Nanobody design against an Acidobacteriota putative phosphoserine phosphatase 2

Target, possibly a single domain of the protein: MTPLFLLRHGPTSASASGAPLGRLDLSVNADGQAAWPSVKAYLQQLGIQRVLTSELQRARVHALDLGLPCLVLKDLGEQAFGEWEGLPWDQVPGAETYFQNPVLGTPPGGESFARCASRALLAVQGALDGEQSTLVLAHGGPLRAILAHFLGLGLERALDLAWQPFGLTKLEVFGPNRAVLRYHNLPLA

Starting nanobody, numbered sequentially along the chain: DVQLVESGGGLVQAGGSLGLSCAASGTISDYSIMGWYRQAPGKQREMVATSETDGSTAYADSAKGRFTISRDNAKNTVYLQMNSLKPEDTAVYYCNYDSFDSNLKISAYWGQGTQVTVSS

The two are predicted to dock like this:
């Protein structure tokens, strides 16, 4: 079995409001930057051989700071929320309707969670070699899709997975869609 | 099972146009994502454009303004119109079909690929 670690990026300035960020390129906030040295030290004990991340700086900057071979994959970016990006949910037109079908609903100018999951799974499956212990440092949407895929869950159940900033999940992969879940959402900060 | 048949590839001079099509047959899901991905030698497969059953589309930045995806749900067929082609568009283009079961679990299907070559 090959270890696969899934880490959600650190907190941003939007973390308290929960506003959908999507493609907005915010940095990890000051608290997250202060926590990163201890998060990094923990990750360095895990025998990780390479890193996959997105192009968005809230994931990419820390992924690169690990000093391991790192592949930046655009398709690991967070679900695009289009015109809703940066708006608190109570200011989003049609939020109630969206949350009645959050897998297939498409924000104006954005993408569905189904589309996000499709591209994230392709990116990860194309990059995993089945031999190297890998860390994926990315966003809540893509990480939920990846975890659900390896556990045989549908995307509605993927959205039931709580995942905090700097929450770590460990899988032991033994097939292209098969893994043992060792732990989920371990708080590193 | 879903089978995908791509057509329309070939050789074209820079600045030219090509149309690709991909027909899906077999067990067709009520909701699906169809799209085009490409892979140049030594590079990873990348998204070019996708179309969801509801008509929603997505494009890679390299494709925006030059390529247009369209979909005929009655024929289970997706099309890619490629205009203003550049040598860097040279790749094998793959049709993709993501089916979603009643729990919205994804199963991915791929065509055999069609070569697009853009000469300078």
């Amino acid at each position: 079995m090959t270890p696969l670690f899934l880490l959600r990026h650190g907190p941003t300035s939007a973390s308290a409001s929960g506003a959908p960020l999507g493609r907005l390129d915010l940095s990890v906030n000051a608290d997250g930057q202060a926590a990163w040295p201890s998060v990094k030290a923990y990750l360095q004990q895990l025998g990780i051989q390479r890193v996959l991340t997105s192009e968005l700086q809230r994931a990419r900057v820390h992924a690169l700071d690990l000093g391991l071979p790192c592949l930046v994959l655009k398709d690991l970016g967070e679900q695009a929320f289009g015109e809703w990006e940066g708006l608190p949910w109570d200011q989003v037109p049609g939020a109630e309707t969206y949350f009645q079908n959050p897998v297939l609903g498409t924000p104006p100018g954005g993408e569905s969670f189904a589309r996000c999951a499709s591209r994230a799974l392709l990116a990860v499956q194309g990059a995993l070699d089945g031999e190297q212990s890998t860390l994926v440092l990315a966003h809540g949407g893509p990480l939920r899709a990846i975890l659900a895929h390896f556990l045989g869950l549908g995307l509605e159940r993927a959205l039931d997975l709580a995942w905090q900033p700097f929450g770590l999940t460990k899988l032991e992969v033994f097939g292209p869609n098969r893994a043992v879940l060792r732990y989920h959402n371990l708080p590193l900060a | 099972d879903v089978q995908l048949v791509e057509s329309g590839g070939g050789l074209v001079q820079a600045g030219g146009s090509l149309g690709l099509s991909c027909a899906a047959s077999g067990t067709i899901s009520d909701y699906s994502i169809m799209g085009w991905y490409r892979q140049a030698p030594g590079k990873q497969r990348e998204m070019v454009a996708t179309s969801e059953t509801d008509g929603s589309t997505a494009y890679a930045d390299s494709a925006k303004g030059r390529f247009t995806i369209s979909r005929d749900n009655a024929k289970n067929t997706v099309y890619l119109q490629m205009n203003s082609l550049k040598p860097e568009d040279t790749a094998v283009y793959y049709c993709n079909y993501d089916s979603f079961d009643s729990n919205l679990k994804i199963s991915a299907y791929w065509g055999q690929g069609t070569q697009v070559t853009v000469s300078s």

All structures and binding outcomes here are computed, and none has been tested by experiment.

The first variant, D54G+L104I, came out far behind the starting design in the prediction. In CDR3, the binder's L104 had rested against target V103, L104 and E156 while its backbone hydrogen-bonded to target L155. D54, in CDR2, had only grazed target T106. The variant could not be docked reliably, so neither swap could be singled out, and the starting design remained the current lead.

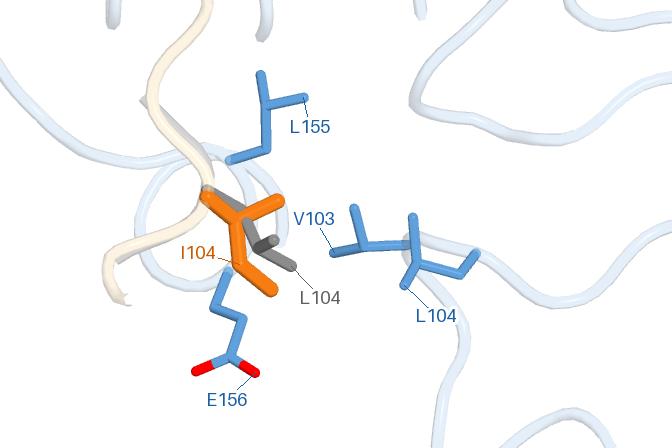
The L104I swap beside target V103, L104, L155 and E156, with the old side chain gray, the new one orange and the target blue. Throughout, dashed lines are the polar contacts of just the one model drawn; some don't hold up in repeat predictions, and the text doesn't count them.

D98T+L104Y, both in CDR3, was expected to be a stronger binder and became the current lead. T98 preserved the hydrogen bond to target S118, while Y104 kept the leucine's contacts and added packing against target L155. Framework Q44 and N96 picked up target L71 and L122, respectively, though the binder's I33 lost target A114. The broad ring may have covered this largely nonpolar patch better, but the swaps shared the credit.

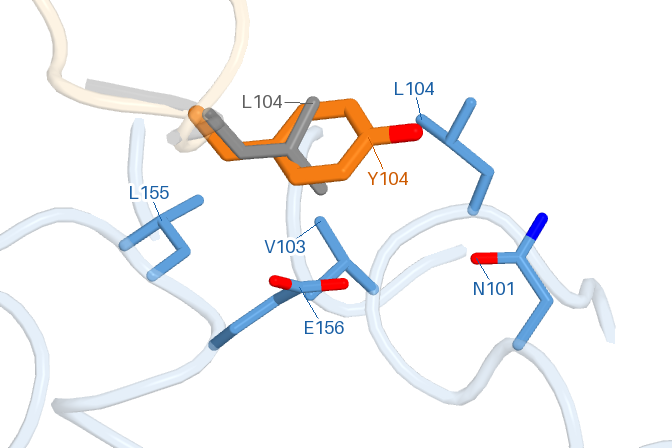
The L104Y swap with target V103, L104, L155 and E156.

The prediction put I33V+I106V far behind the current lead. In CDR1, V33 gave up the isoleucine's contact with target R115 and only brushed S118. In CDR3, I106 had nestled against target A117, L121 and L155, and valine no longer reached A117. The binder's N103 also lost its backbone hydrogen bond to target L155. Each swap removed a carbon, probably loosening the fit.

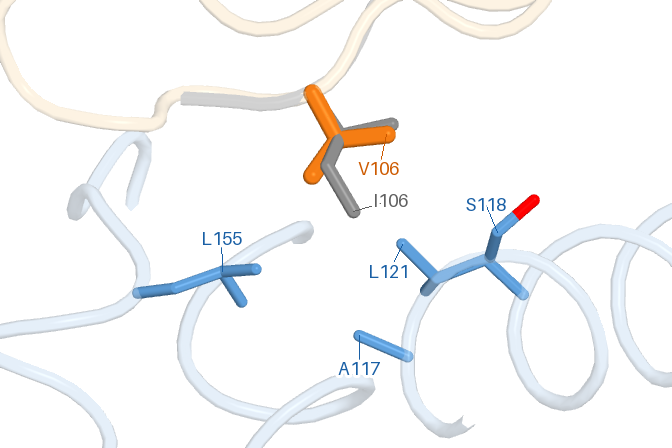
The I106V swap among target A117, S118, L121 and L155.

Y31F+I106F was expected to be a much weaker binder. F31, in CDR1, kept target L104 and added A114, but F106 left target A117 and L155 for S118 and L122, retaining L121. Nearby binder residues gained some packing, while the N103 backbone bond disappeared. The phenyl ring may have been too bulky to sit where isoleucine had.

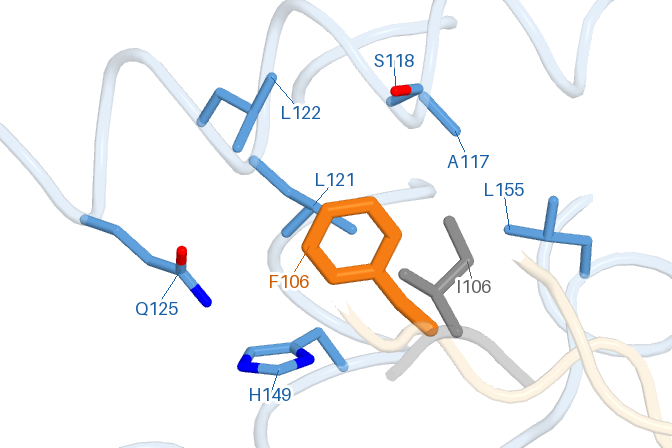
The I106F swap with target A117, S118, L121, L122 and L155.

T98N+Y104R also fell far behind in the prediction. R104 kept the tyrosine's contacts and formed a salt bridge with target E156. However, the binder's N98 lost the hydrogen bond to target S118, and its N96 lost target L122. An exposed salt bridge often adds little because water competes for both charges, and this one did not rescue the pair.

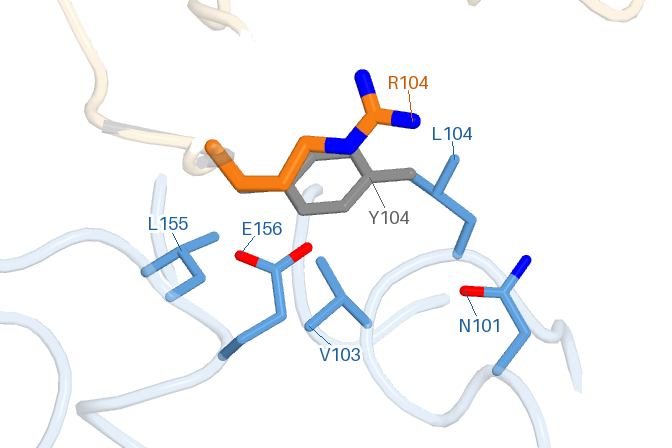
The Y104R swap near target V103, L104, L155 and E156.

With Y31R+Y104W, the expected result was a weaker binder. Tryptophan touched the same target residues as tyrosine, but R31 lost target L104 and found no lasting partner, and the N103 backbone bond was absent. A charged side chain was plausibly a poor substitute for a ring lying against leucine, although the tryptophan may also have contributed.

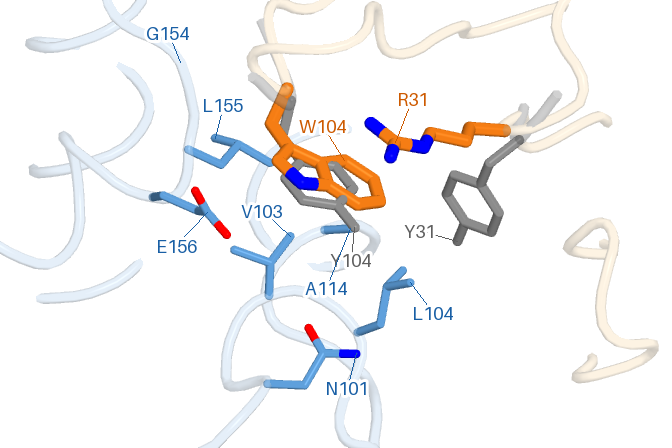
The Y31R and Y104W swaps with target V103, L104, A114, L155 and E156.

Y104F+I106F came out behind in the prediction. F104 retained the tyrosine's contacts and added target G154. F106 again shifted from target A117 and L155 toward S118 and L122, and N103 again lost its backbone bond. The repeated pattern pointed to the ring at binder position 106 as the likelier problem.

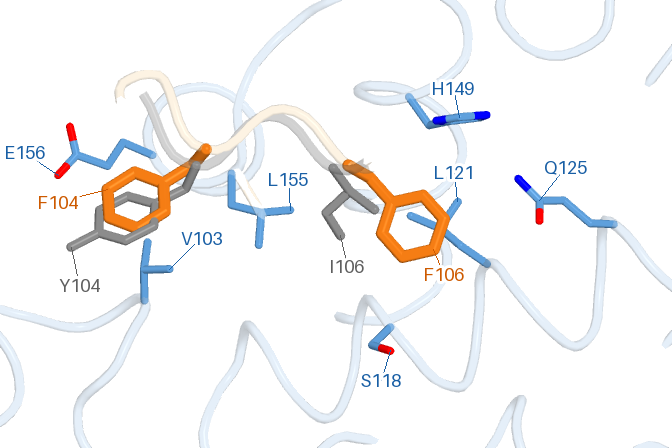
The Y104F and I106F swaps with target V103, S118, L121, L155 and E156.

S56N+A108P came out ahead in the prediction and took over as the current lead, retaining D98T+L104Y. In CDR2, N56 lightly touched target T106, where serine had made no stable contact. In CDR3, A108 had only skimmed target L122 and Q125, whereas proline settled against L122. Proline offers more nonpolar surface and restricts the backbone, either of which could have helped, though it was not tried alone. The gain came despite the loss of the hydrogen bond between binder T98 and target S118.

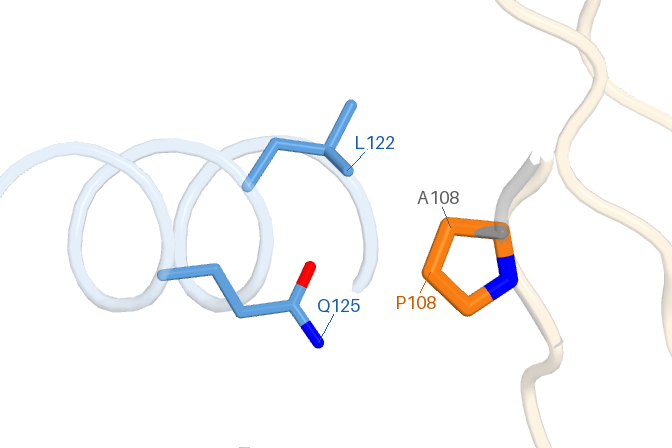
The A108P swap beside target L122 and Q125.

N103L+S107T was about level in the prediction, so the current lead stayed. The binder's L103 made the same backbone hydrogen bond to target L155, and neither serine nor threonine at binder position 107 engaged the target consistently. Binder A58 gained a contact with target R115, to no evident benefit. The tolerance made sense for CDR3 side chains that did little at the interface.

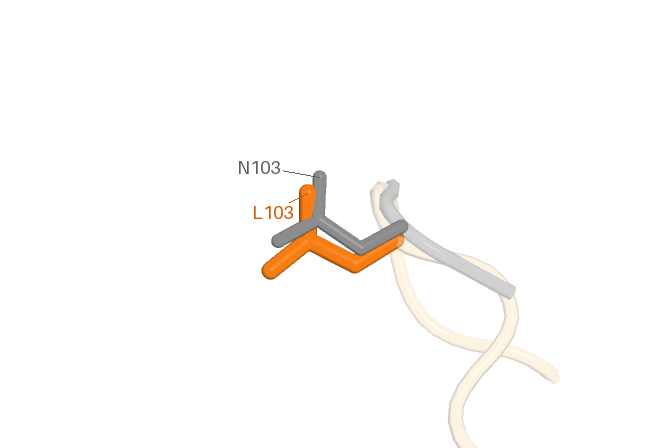
The N103L swap, with no target residue near enough to draw.

F100L+P108E was expected to bind much more weakly. In CDR3, F100 had spanned target A114 and L155, but leucine reached only L155. E108 still lay against target L122, now bringing a charge near a nonpolar side chain. Binder Q44 lost target L71, and the N103 backbone bond went too. Either reduced nonpolar coverage or the loss of proline's stiffness could have been responsible.

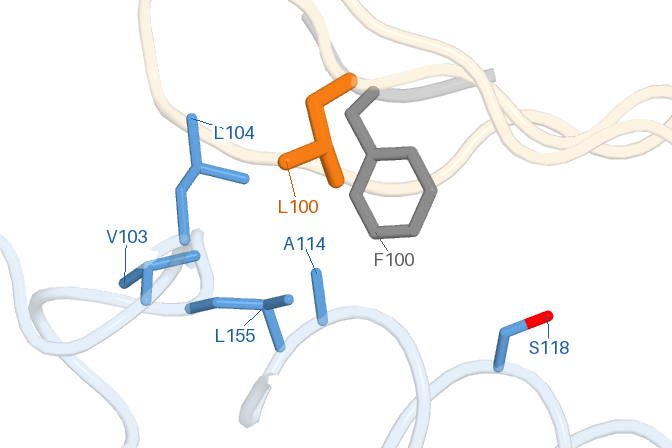
The F100L swap with target V103, L104, A114, S118 and L155.

Y104L+P108S trailed the current lead in the prediction. The restored leucine kept target V103, E156 and the backbone bond to L155, but no longer packed against target L104 or L155. S108 made only glancing contact with target L122, and the N103 backbone bond was lost. This supported the value of the tyrosine and proline without separating their effects.

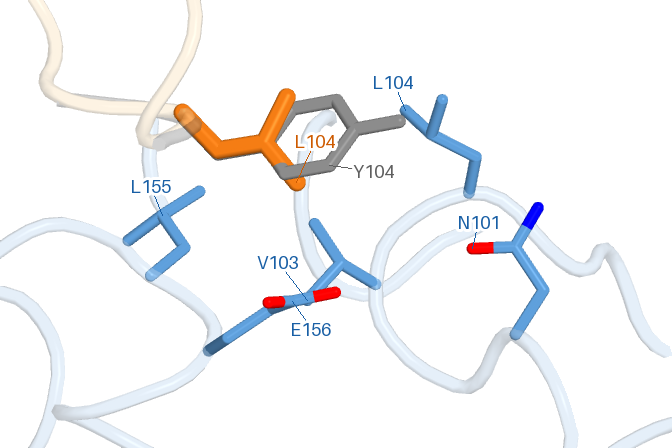
The Y104L swap beside target V103, L104, L155 and E156.

A much weaker binder was expected from F100N+I106L. The binder's L106 kept all of the isoleucine's partners and added target S118, whereas N100 lost hold of both target A114 and L155. Replacing a large nonpolar ring with a small polar amide was the more likely cause, leaving leucine's suitability at position 106 unresolved.

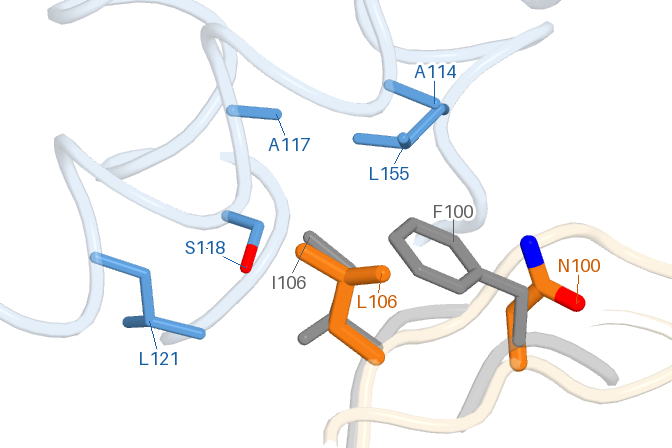
The F100N and I106L swaps with target A114, A117, S118, L121 and L155.

Y31K+N103A ended up behind in the prediction. In the current lead, Y31 covered target L104 and A114, and lysine kept only L104. The binder's A103 preserved the backbone bond to target L155, as leucine had, so the loss of the CDR1 ring seemed the better explanation.

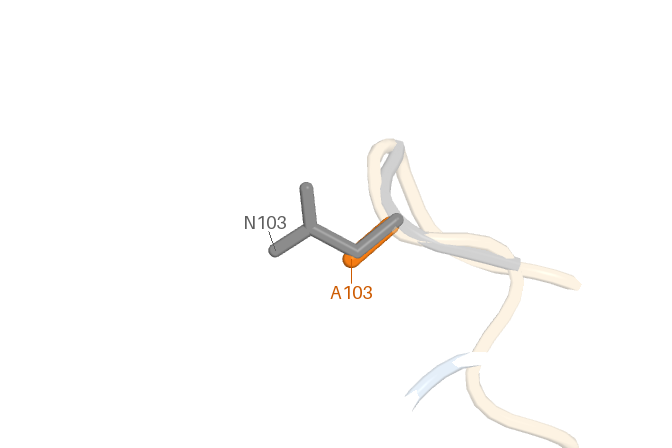
The N103A swap, with no target residue within drawing range.

N103Q+I106D was expected to be a weaker binder. The nanobody adopted a different pose, in which neither new residue held a contact with the target. Keeping the old pose would have placed aspartate's charge among target A117, L121 and L155, a cost that may have driven the move.

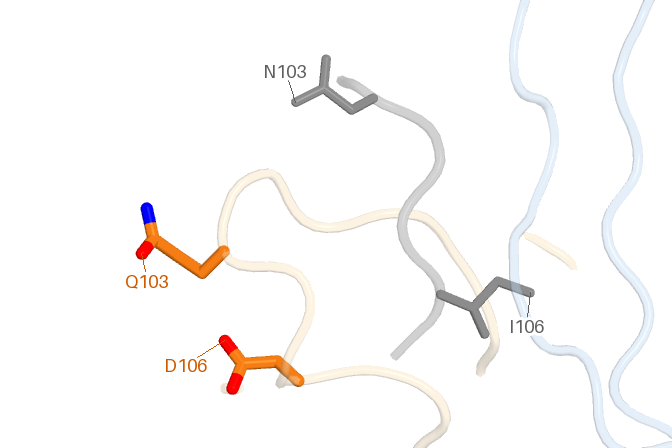
The N103Q and I106D swaps, with the old binder overlaid on the new pose and no target residue close enough to show.

The prediction placed T50Q+K105S behind the current lead. In CDR2, Q50 turned a faint contact with target R115 into a hydrogen bond, and binder A58 also reached R115. In CDR3, K105 had lain against target G152, while serine only skirted G152, L153 and G154. Binder Q44 lost target L71 as well. The lost packing may have outweighed the added polar contact.

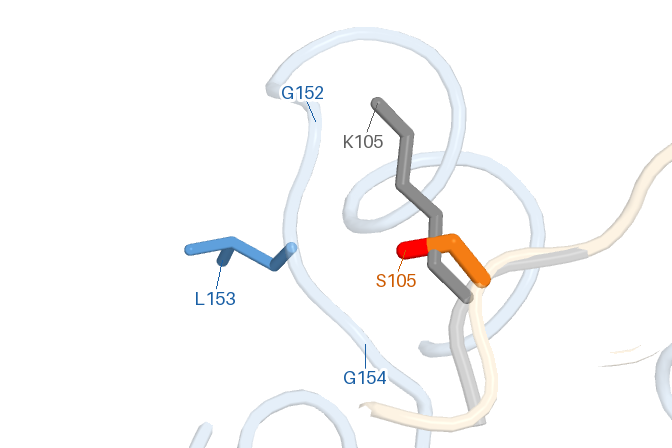
The K105S swap beside target G152, L153 and G154.

Y31D+I106V was expected to be a far weaker binder. D31 lost target A114 and scarcely reached target L104, while V106 again fell short of target A117. Both swaps withdrew nonpolar surface from a nonpolar part of the target, which probably explained the drop.

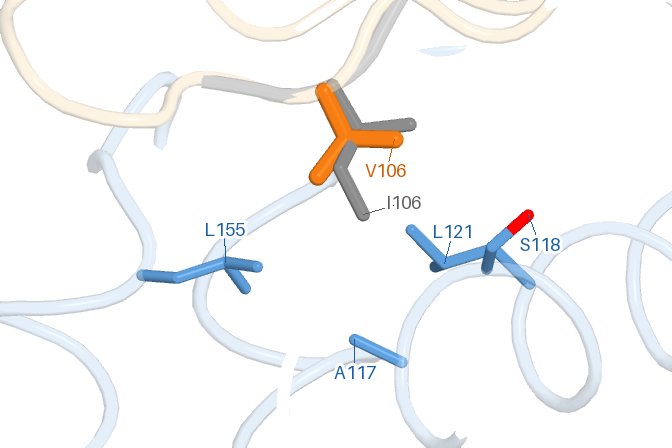
The I106V swap with target A117, S118, L121 and L155.

The best design overall carried S56N+D98T+L104Y+A108P. It had a confidently modelled interface and was expected to be a stronger binder than the starting nanobody.

Final sequence: DVQLVESGGGLVQAGGSLGLSCAASGTISDYSIMGWYRQAPGKQREMVATSETDGNTAYADSAKGRFTISRDNAKNTVYLQMNSLKPEDTAVYYCNYTSFDSNYKISPYWGQGTQVTVSS

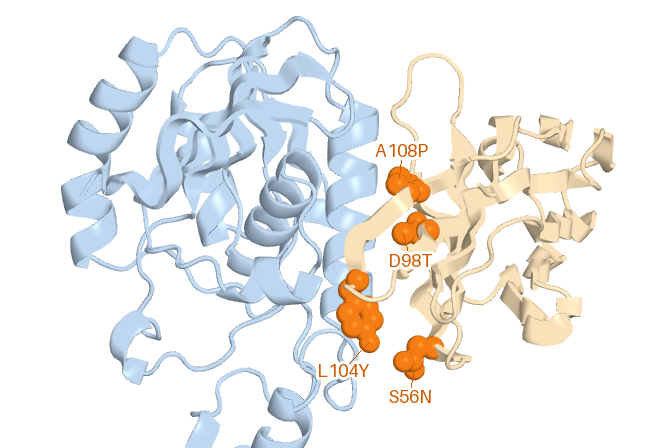
The whole final complex, with the target pale blue, the binder pale orange and the side chains changed from the start as orange spheres.

For this target, the predictions favor close nonpolar packing, mostly from CDR3. They favor rings at binder positions 31 and 100, with Y31 over target L104 and A114, and F100 across target A114 and L155. Tyrosine is preferred at binder position 104, covering target V103, L104, L155 and E156. Isoleucine fits best at binder position 106, against target A117, L121 and L155, and proline at 108 joins framework Y37 and W110 on target L122. The backbones of binder residues 103 and 104 hydrogen-bond to target L155, while the side chains at binder positions 103 and 107 appear to allow some freedom. Also worth keeping are binder I33 against target R115, K105 against G152, Q44 against L71 and the salt bridge from D61 to K74.

The predictions argue against charges at binder position 31, smaller side chains at 100, and valine, phenylalanine or aspartate at 106. They also discourage giving up existing contacts for an extra hydrogen bond or salt bridge. Because every variant paired two swaps, these preferences remain inferences, firmest where the same pattern recurred.